Engineer: The target is an inorganic diphosphatase from the Terrabacteria group: MENYLGKRVNVIIDRPLGSNHPKYNLIYTLNYGYIPNTISGDGKEFDCYIIGEFEPLKKYEGYVVAIIKRENDVEDKLVVCREFNKYNKDQIKSLVEFQERFFKSQVVTMIK

The starting antibody Fv is: VH: QVQLQQSGAELVKPGASVKLSCKASGYTFTIYPTNWVRQRPEQGLEWIGWILVVMGQIQYNEKFKGKATLTTDTSSSTAYMQLSRLTSEDSAVYFCARESQDDGMDYWGQGTLVTVSA VL: DIVMTQSPATLSVTPGDRVSLSCRASQSLGRFLHWYQQKSHESPRLLIKYIKARESGIPSRFSGSGSGSDFTLSINSVEPEDVGVYYCQNDLVLPLTFGAGTKLELK

In silico complex, binder last:
């Protein structure tokens, strides 16, 4: 997954900004989706957060700027935005807190 | 070694209640939803509801509201389902199943047979 | 509620056959479609999630495809151990719903 850091990707949004999760008591404060046809040849596509966008989207093209590494047996998530080096780890952590606060996770970036 | 161990078979009379248990091991019980699913004889699978401790959330299929009550004991990593006012239509195998945080019911208990007979 | 319609209800096969099991949802699910296998006297087992992602330990002869509201589970060379009932499941909205199942049996 770390080999995606810095790569340009296309994201399909399936949890638009402002939407309610249909199963959990959770409101998406950003766009959330997945990268189709990703390296995991078994058809498992990487999930990702879109940061720095302020309207609900259906699709998005941007750069992978971070990885959210969750502990235990939960899956890691990518973080995508339009600009490199605009957000530091603490800013990214704050933006994904709405969901990540329920897990033990770390933010991994290209820098530091 | 994710494992869900369910309580044993129940034979009960109409009008009674039964409380089924589902003991989780090999994972952090509080951060994964526990689903309950019914399978009546010669029928498919019906989702009853789920409970997720970390979010303080319980959800029911409307069909089972008033019939099923979901609870947990986090100190023993055990989920419970009470079935009330039982009728012959409630005779079934009842499964508990863990929901992956990446969706899908990835681990299931062995099922508990409930037989409601006069 | 989202209705999941599976066909055929029963599929009789010979080992080595290539088979396809159909699942149709009453509305578009996006990728929120999962497949389960239930063998006789066993609990259901998650096979494939998100249309095409095989779970760990699932043989590569199983594959999923489709989009929107039409989905297919394929087994490219059936083995005797594949006998059982296969269920598709809506995971887009509550209540979670399953199809009635396709029973795979040997001739």
């Amino acid at each position: 997954m770390e080999n995606y850091l810095g790569k340009r990707v296309n994201v399909i949004i399936d949890r638009p900004l402002g939407s309610n999760h249909p199963k959990y008591n959770l409101i998406y404060t950003l766009n959330y989706g997945y990268i189709p046809n990703t390296i995991s040849g078994d058809g498992k596509e990487f999930d990702c957060y879109i940061i720095g966008e302020f309207e609900p989207l259906k699709k998005y093209e941007g750069y992978v700027v971070a990885i959210i590494k969750r502990e235990n047996d939960v899956e890691d998530k990518l973080v995508v935005c339009r600009e490199f080096n605009k957000y530091n780890k603490d800013q990214i952590k704050s933006l994904v807190e709405f969901q990540e606060r329920f897990f033990k996770s770390q933010v991994v970036t290209m820098i530091k | 070694q994710v494992q869900l161990q369910q309580s044993g078979a129940e034979l009960v009379k109409p009008g009674a209640s039964v409380k089924l248990s589902c003991k989780a091991s090999g994972y952090t019980f509080t951060i994964y939803p526990t689903n309950w699913v019914r399978q009546r004889p010669e029928q498919g699978l019906e989702w009853i509801g789920w409970i997720l401790v970390v979010m303080g959330q319980i959800q029911y299929n409307e069909k089972f509201k008033g019939k099923a009550t979901l609870t947990t004991d986090t100190s023993s990593s055990t989920a419970y389902m009470q079935l009330s006012r039982l009728t012959s239509e409630d005779s079934a195998v009842y499964f508990c199943a863990r929901e992956s945080q990446d969706d899908g019911m990835d681990y299931w208990g062995q099922g508990t047979l409930v037989t409601v007979s006069a | 509620d989202i209705v999941m319609t599976q066909s055929p209800a029963t599929l009789s096969v010979t080992p080595g056959d290539r088979v396809s099991l159909s699942c149709r949802a009453s509305q578009s699910l996006g990728r929120f479609l999962h497949w389960y296998q239930q063998k006789s006297h066993e609990s259901p087992r998650l096979l494939i999630k998100y249309i095409k992602a095989r779970e760990s330990g699932i043989p590569s002869r199983f594959s999923g495809s489709g989009s929107g509201s039409d989905f297919t589970l394929s087994i490219n060379s059936v083995e005797p151990e594949d006998v059982g009932v296969y269920y598709c499941q809506n995971d887009l909205v509550l209540p979670l719903t399953f199809g009635a199942g396709t029973k795979l049996e040997l001739k």

How does it sit?

Analyst: What I describe as structure or binding is a computational prediction, not a measurement. Numbering is sequential along each chain. Binder residues carry HC (heavy chain) or LC (light chain), and unlabelled residues are the target's.

HC Trp50, HC Leu52 and HC Met55 gather around Tyr24, while HC Glu99, HC Asp103 and LC Asp91 form salt bridges with Lys23. LC Arg31 pairs with Asp14 and Asp47, and LC Lys52 with Glu45.

Engineer: The first trial is HC Pro33Arg/Asp102Tyr with LC Phe32His/Leu92Phe. HC Pro33 grazes Tyr24, and HC Asp102 pairs with Lys44 and Lys77. LC Phe32 rests on Asp14 and Arg15, and LC Leu92 brushes Arg15 and Pro22. Tighter or looser?

Analyst: Far looser, by prediction, so the start remains the incumbent. No reliable pose emerges, leaving no contacts to single out a cause.

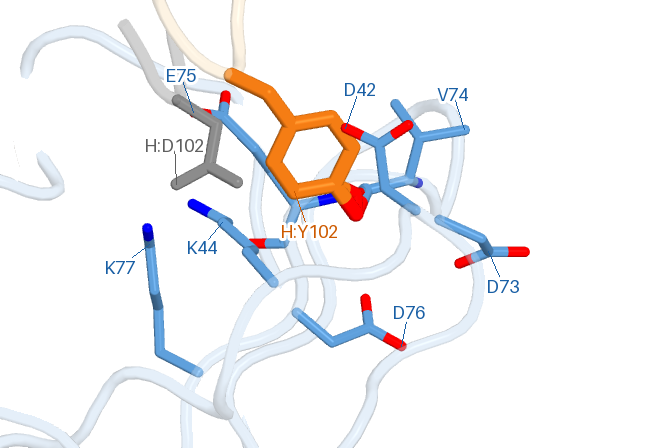
HC Asp102Tyr near Lys44, Glu75 and Lys77, with the old side chain gray, the new one orange and target residues blue. The close-ups each come from a single predicted structure, whose polar contacts are dashed; the text goes by what most predictions agree on, which may be fewer bonds.

Engineer: HC Gln101 lies against Val74 and Phe103. My colleague thinks HC Gln101Phe with LC Phe32Tyr binds more poorly than the incumbent. Is that true?

Analyst: No, it is predicted to bind far more strongly and becomes the incumbent. HC Phe101 nestles against Tyr24 and Phe103. LC Tyr32 keeps the ring contacts and adds hydrogen bonds to Asp14 and Arg15. HC Asp102 leaves the like charges of Asp47 and Glu75 and gains a salt bridge with Arg15. Either substitution, or both, could be responsible.

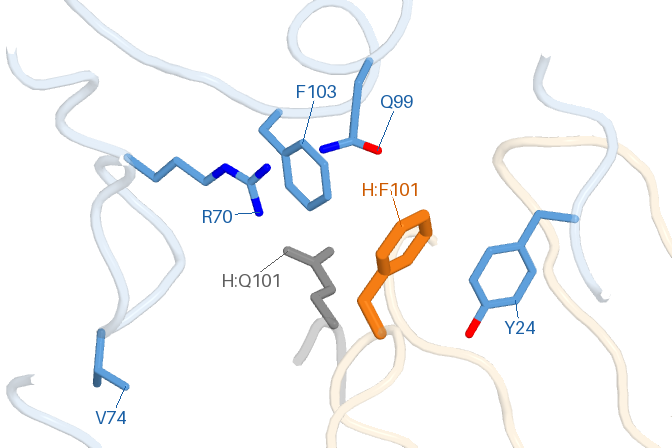
HC Gln101Phe among Tyr24, Val74 and Phe103.

Engineer: HC Ser100 has no lasting target contact. Does HC Ser100Leu hurt binding?

Analyst: No, predicted binding is essentially unchanged, and the incumbent stays. The leucine only skims Asp73 and Glu75, probably poor partners for a hydrocarbon.

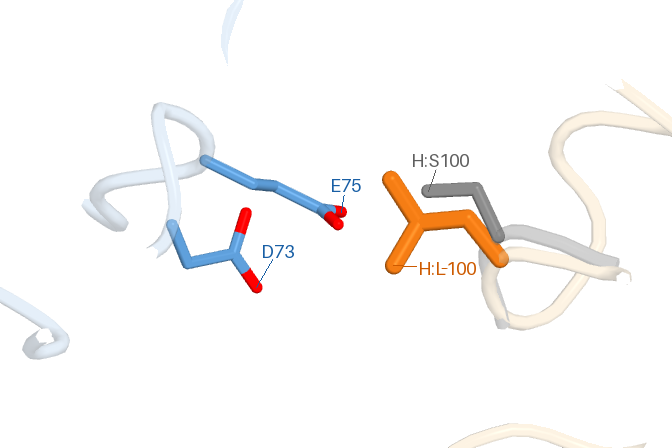
HC Ser100Leu near Asp73 and Glu75.

Engineer: HC Val54 leans on Phe102. Tighter or looser after HC Val54Gly?

Analyst: Neither, really, in the prediction, so it is not kept. Glycine hardly reaches Phe102, suggesting the valine's contact contributes little.

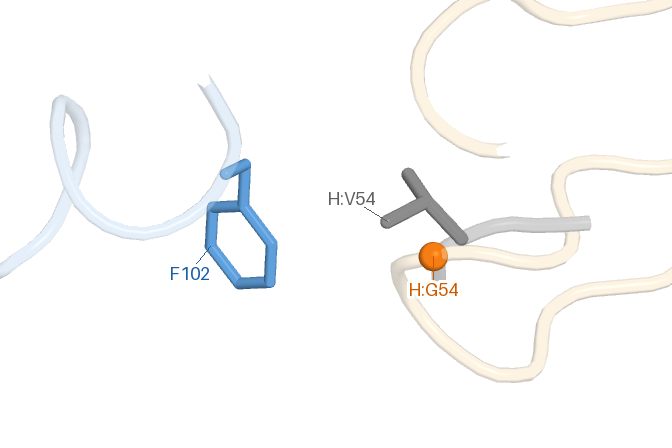
HC Val54Gly beside Phe102.

Engineer: Take HC Leu52Gln/Phe101Trp/Asp102Phe with LC Arg31His. HC Leu52 and HC Phe101 touch Tyr24, HC Asp102 binds Arg15, His21 and Lys23, and LC Arg31 holds Asp14 and Asp47. Is my colleague right to expect poorer binding?

Analyst: Yes, predicted binding is far poorer, and the incumbent stays. Losing charged partners in both chains is a plausible cause, but there is no trustworthy pose to check.

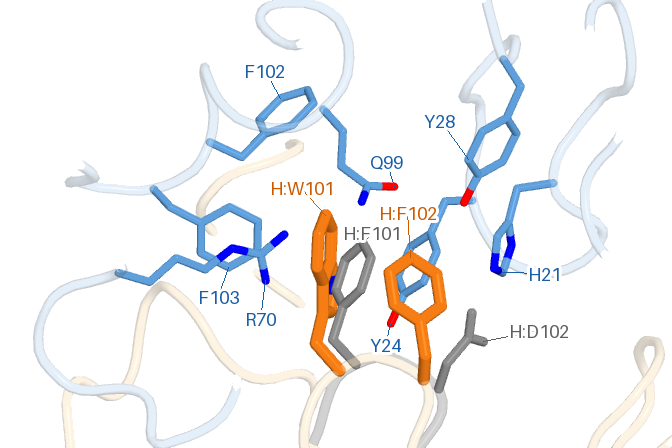
HC Asp102Phe/Phe101Trp near His21, Tyr24 and Phe103.

Engineer: HC Ile31 contacts Phe103, LC Tyr32 bonds to Asp14 and Arg15, LC Asp91 pairs with Lys23, and LC Leu92 grazes Pro22 and Lys23. Does HC Ile31Leu with LC Tyr32Lys/Asp91Glu/Leu92Phe hurt?

Analyst: Yes, it is predicted to hurt badly and is dropped. LC Glu91 preserves the salt bridge, HC Leu31 reaches Tyr24 and Phe102, and LC Phe92 finds no steady partner. LC Lys32 trades tyrosine's contacts for a positive charge beside Arg15, my main suspect.

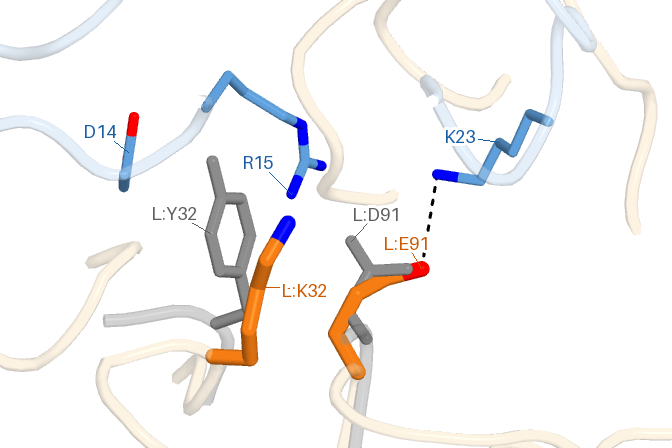
LC Tyr32Lys/Asp91Glu near Asp14, Arg15 and Lys23.

Engineer: HC Thr28 brushes Asn72, and HC Phe101 sits against Tyr24 and Phe103. Tighter or looser after HC Thr28Ser/Phe101Leu?

Analyst: Looser, as modelled, so the incumbent holds. HC Ser28 loses touch, and HC Leu101 contacts Val74 and Phe103, as the original glutamine does. HC Asp102 leaves Arg15 and His21 and returns near Asp47. I infer that the phenyl ring helps position this loop.

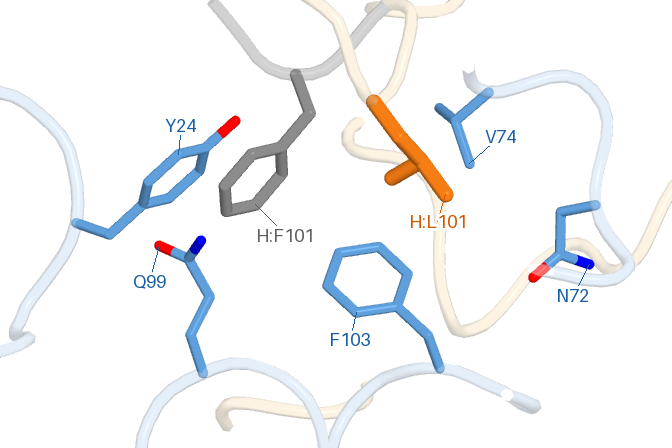
HC Phe101Leu among Tyr24, Val74 and Phe103.

Engineer: Now HC Asp103Gly with LC Arg31Ser/Tyr32Leu/Asp91Ser. HC Asp103 pairs with Lys44 but lies near Asp42 and Glu75. LC Arg31 and LC Tyr32 share Asp14, and LC Asp91 holds Lys23. My colleague expects weaker binding. Do you?

Analyst: Yes, it is predicted to be weaker and is set aside. LC Ser91 hydrogen-bonds to Lys23, but the other new residues make no steady contact. Releasing the patch around Asp14 probably contributes.

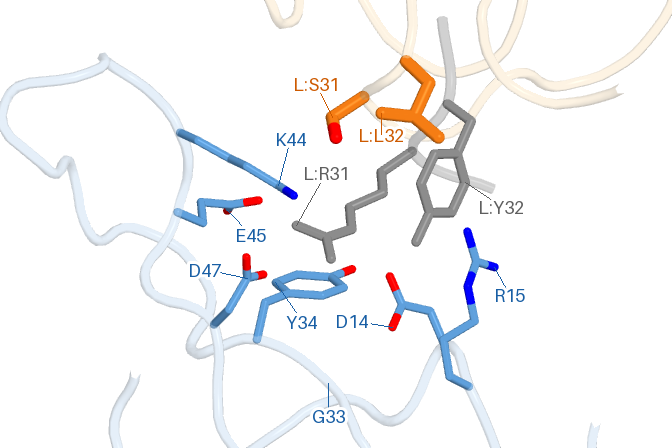
LC Arg31Ser/Tyr32Leu near Asp14, Arg15 and Asp47.

Engineer: HC Glu99 and LC Asp91 pair with Lys23, the former also bonding to Tyr24. HC Ser100 is free, and LC Val93 touches Pro22. Does HC Glu99Asn/Ser100Leu with LC Asp91Asn/Val93Thr hurt?

Analyst: No, it helps predicted binding and becomes the incumbent. HC Asn99 hydrogen-bonds to Tyr24 and LC Asn91 to Lys23. HC Leu100 now meets Val74 and Phe103, while LC Thr93 only skims Pro22 and Lys23. With HC Asp102 already pairing with Lys23, neutral amides may suit it better than crowded acids. The leucine alone makes no difference earlier, but these substitutions cannot be separated here.

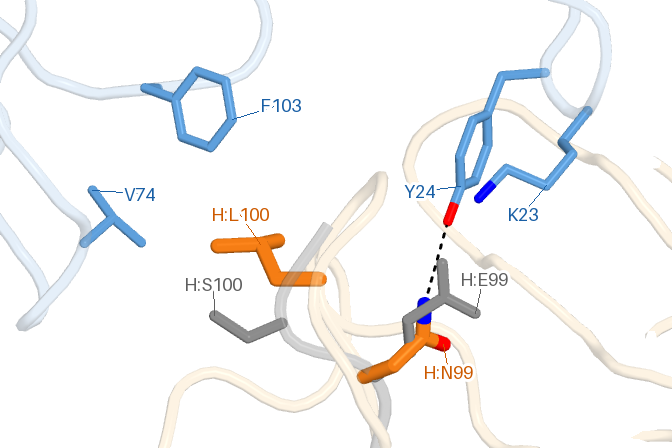
HC Glu99Asn/Ser100Leu near Lys23, Tyr24, Val74 and Phe103.

Engineer: HC Pro33 now rests against Tyr24. Tighter or looser after HC Pro33Asn?

Analyst: Tighter, by prediction, making it the incumbent. HC Asn33 takes over hydrogen bonding to Tyr24 from HC Asn99, and HC Phe101 gains His21 while leaving Phe103. The new amide may be a better-placed partner for the tyrosine.

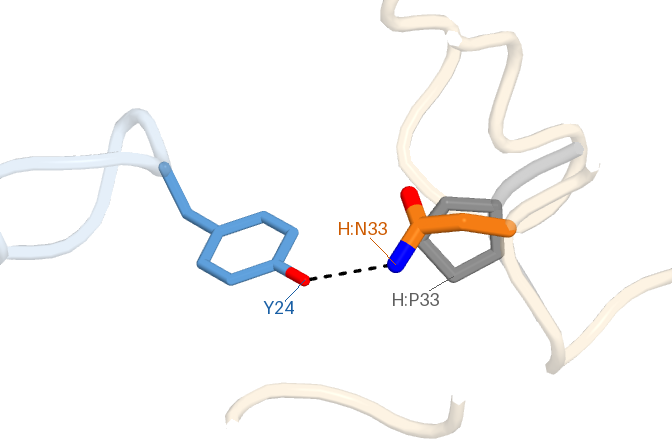
HC Pro33Asn beside Tyr24.

Engineer: Consider HC Leu52Val/Phe101Pro/Asp102Glu with LC Leu92Phe. HC Leu52 touches Tyr24, and HC Phe101 fits among His21, Tyr24, Leu26 and Gln99. HC Asp102 binds Arg15, His21 and Lys23, while LC Leu92 grazes Pro22 and Lys23. Is binding poorer, as my colleague suspects?

Analyst: Yes, far poorer in the prediction, so the incumbent stands. HC Val52 and HC Glu102 keep their partners, and LC Phe92 stays peripheral. HC Pro101 retains only Tyr24 and has no backbone NH to donate, which may explain much of the loss.

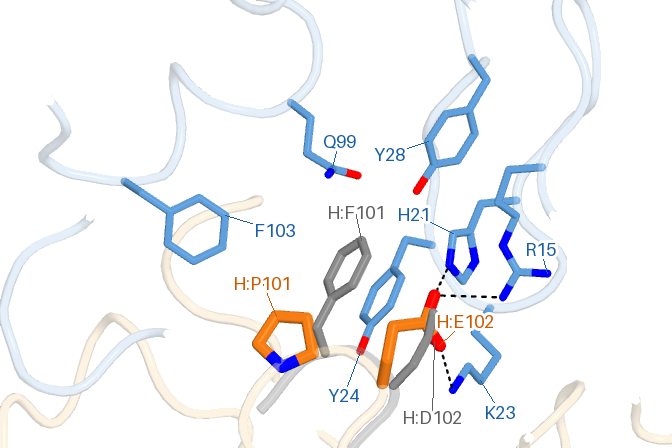
HC Asp102Glu/Phe101Pro near Arg15, His21, Lys23 and Tyr24.

Engineer: HC Asn33 and HC Phe101 hold Tyr24, HC Val54 touches Phe102, and HC Asp103 pairs with Lys44. Does HC Asn33Arg/Val54His/Phe101Val/Asp103Ile hurt?

Analyst: Yes, predicted binding suffers heavily, and it is discarded. No dependable pose forms, so the cause is unresolved, though arginine might crowd Tyr24.

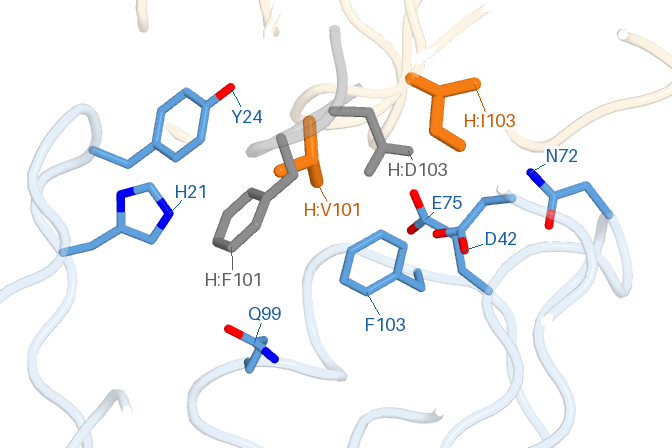
HC Phe101Val/Asp103Ile near His21, Tyr24 and Asp42.

Engineer: HC Asn33 bonds to Tyr24, HC Gly56 has no steady partner, LC Tyr32 bonds to Asp14 and Arg15, and LC Ala53 touches Lys44. Tighter or looser after HC Asn33Leu/Gly56Asp with LC Tyr32Phe/Ala53Ser?

Analyst: Looser, as computed, leaving the incumbent in place. LC Ser53 gains a hydrogen bond to the Gly43 backbone, and HC Asp56 stays unengaged. HC Leu33 and LC Phe32 still touch their neighbours but lose the hydrogen bonds, suggesting that shape alone is insufficient.

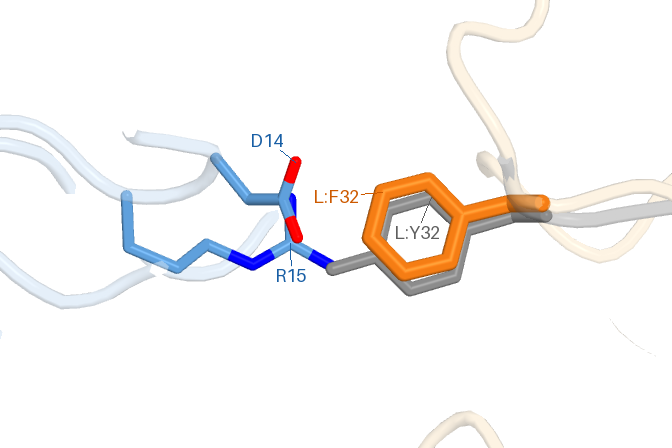
LC Tyr32Phe beside Asp14 and Arg15.

Engineer: LC Leu96 just reaches Lys23. My colleague thinks LC Leu96Thr weakens binding. What is your opinion?

Analyst: Predicted binding is comparable, and the incumbent stays. The threonine makes no lasting contact, so that light touch seems dispensable.

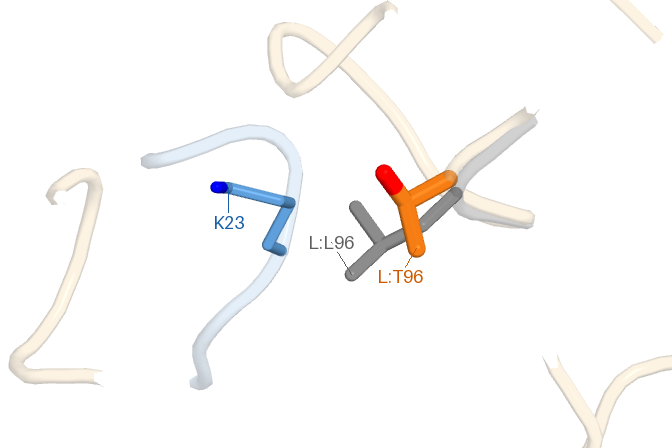
LC Leu96Thr near Lys23.

Engineer: LC Arg31 pairs with Asp14 and Asp47 and lies on Tyr34, while LC Leu92 brushes Pro22 and Lys23. Does LC Arg31Asn/Leu92Tyr hurt?

Analyst: Yes, severely in the prediction, so it is not kept. LC Asn31 loses those contacts, LC Tyr92 only skims the surface, and salt bridges to Lys44 and Glu45 disappear elsewhere. A short, neutral amide probably cannot replace arginine's reach and charge.

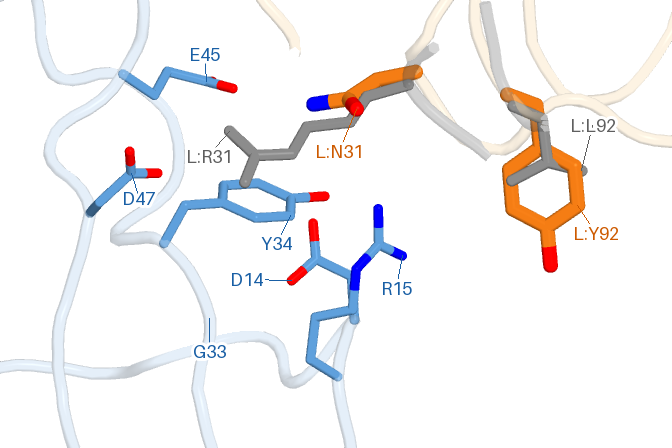
LC Arg31Asn/Leu92Tyr near Asp14, Arg15, Tyr34 and Asp47.

Engineer: HC Trp50 lies against Lys23 and Tyr24, HC Met55 against Tyr24 and Phe102, and HC Leu100 now just grazes Phe103. LC Arg31 holds Asp14 and Asp47. Tighter or looser after HC Trp50Lys/Met55Leu/Leu100Phe with LC Arg31Tyr?

Analyst: Far looser, by prediction, and the incumbent remains. Without a credible pose, repulsion from Lys23 and the missing arginine are only guesses at the cause.

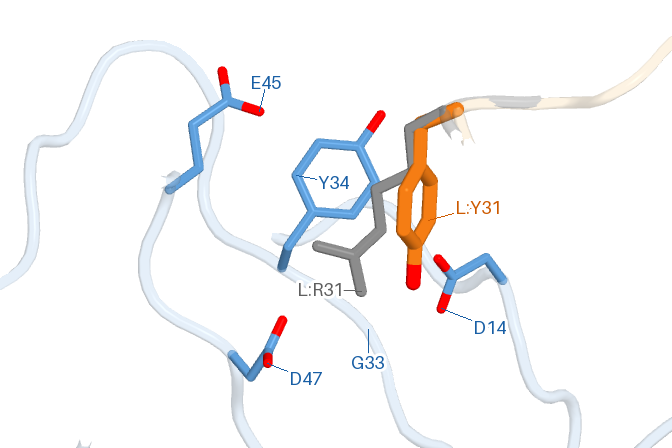
LC Arg31Tyr laid onto the earlier design's pose, near Asp14, Tyr34 and Asp47.

Engineer: LC Tyr32 hydrogen-bonds to Asp14 and Arg15, and LC Asn91 to Lys23. Does LC Tyr32Glu/Asn91Trp bind more poorly, as my colleague believes?

Analyst: Yes, predicted binding is poorer, so it is dropped. LC Glu32 pairs with Arg15 but sits near the like-charged Asp14, and LC Trp91 holds Lys23 only through its backbone. With opposite charges side by side, either charge at LC position 32 probably meets repulsion.

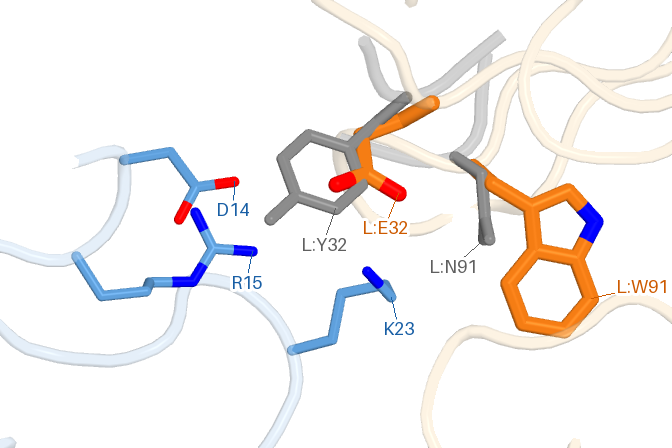
LC Tyr32Glu/Asn91Trp near Asp14, Arg15 and Lys23.

Engineer: Which design is best overall?

Analyst: The one carrying HC Pro33Asn/Glu99Asn/Ser100Leu/Gln101Phe and LC Phe32Tyr/Asp91Asn/Val93Thr. It has a confidently modelled interface and is predicted to bind far better than the start: VH: QVQLQQSGAELVKPGASVKLSCKASGYTFTIYNTNWVRQRPEQGLEWIGWILVVMGQIQYNEKFKGKATLTTDTSSSTAYMQLSRLTSEDSAVYFCARNLFDDGMDYWGQGTLVTVSA VL: DIVMTQSPATLSVTPGDRVSLSCRASQSLGRYLHWYQQKSHESPRLLIKYIKARESGIPSRFSGSGSGSDFTLSINSVEPEDVGVYYCQNNLTLPLTFGAGTKLELK

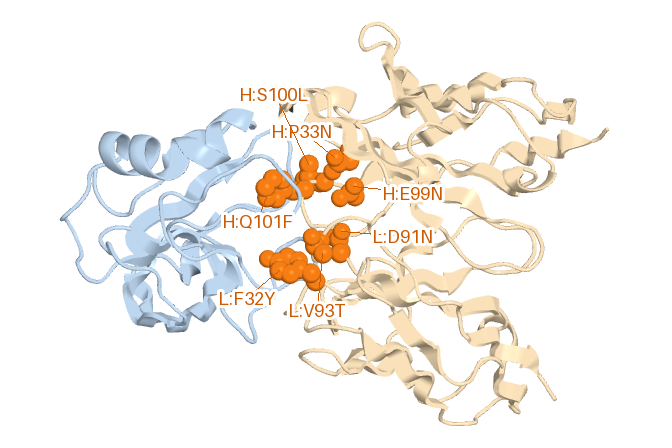
The final complex, target pale blue and binder pale orange, with side chains that differ from the start as orange spheres.

Engineer: What does this target want from a binder?

Analyst: The predictions favor surrounding Tyr24 with hydrophobic side chains, including HC Phe101 and HC Trp50, plus a hydrogen-bonding amide at HC position 33. They favor HC Asp102 between Arg15 and Lys23, with neutral asparagines nearby at HC position 99 and LC position 91. The patch of Asp14, Arg15 and Asp47 suits LC Arg31 for charge and LC Tyr32 for an uncharged ring that hydrogen-bonds. HC position 54 and LC position 96 tolerate smaller residues.

They disfavor removing LC Arg31, charging LC position 32, replacing HC Phe101 with an aliphatic residue, or putting aromatics at HC position 102 or LC position 92. Those warnings all come from combined substitutions, so each individual cost remains uncertain.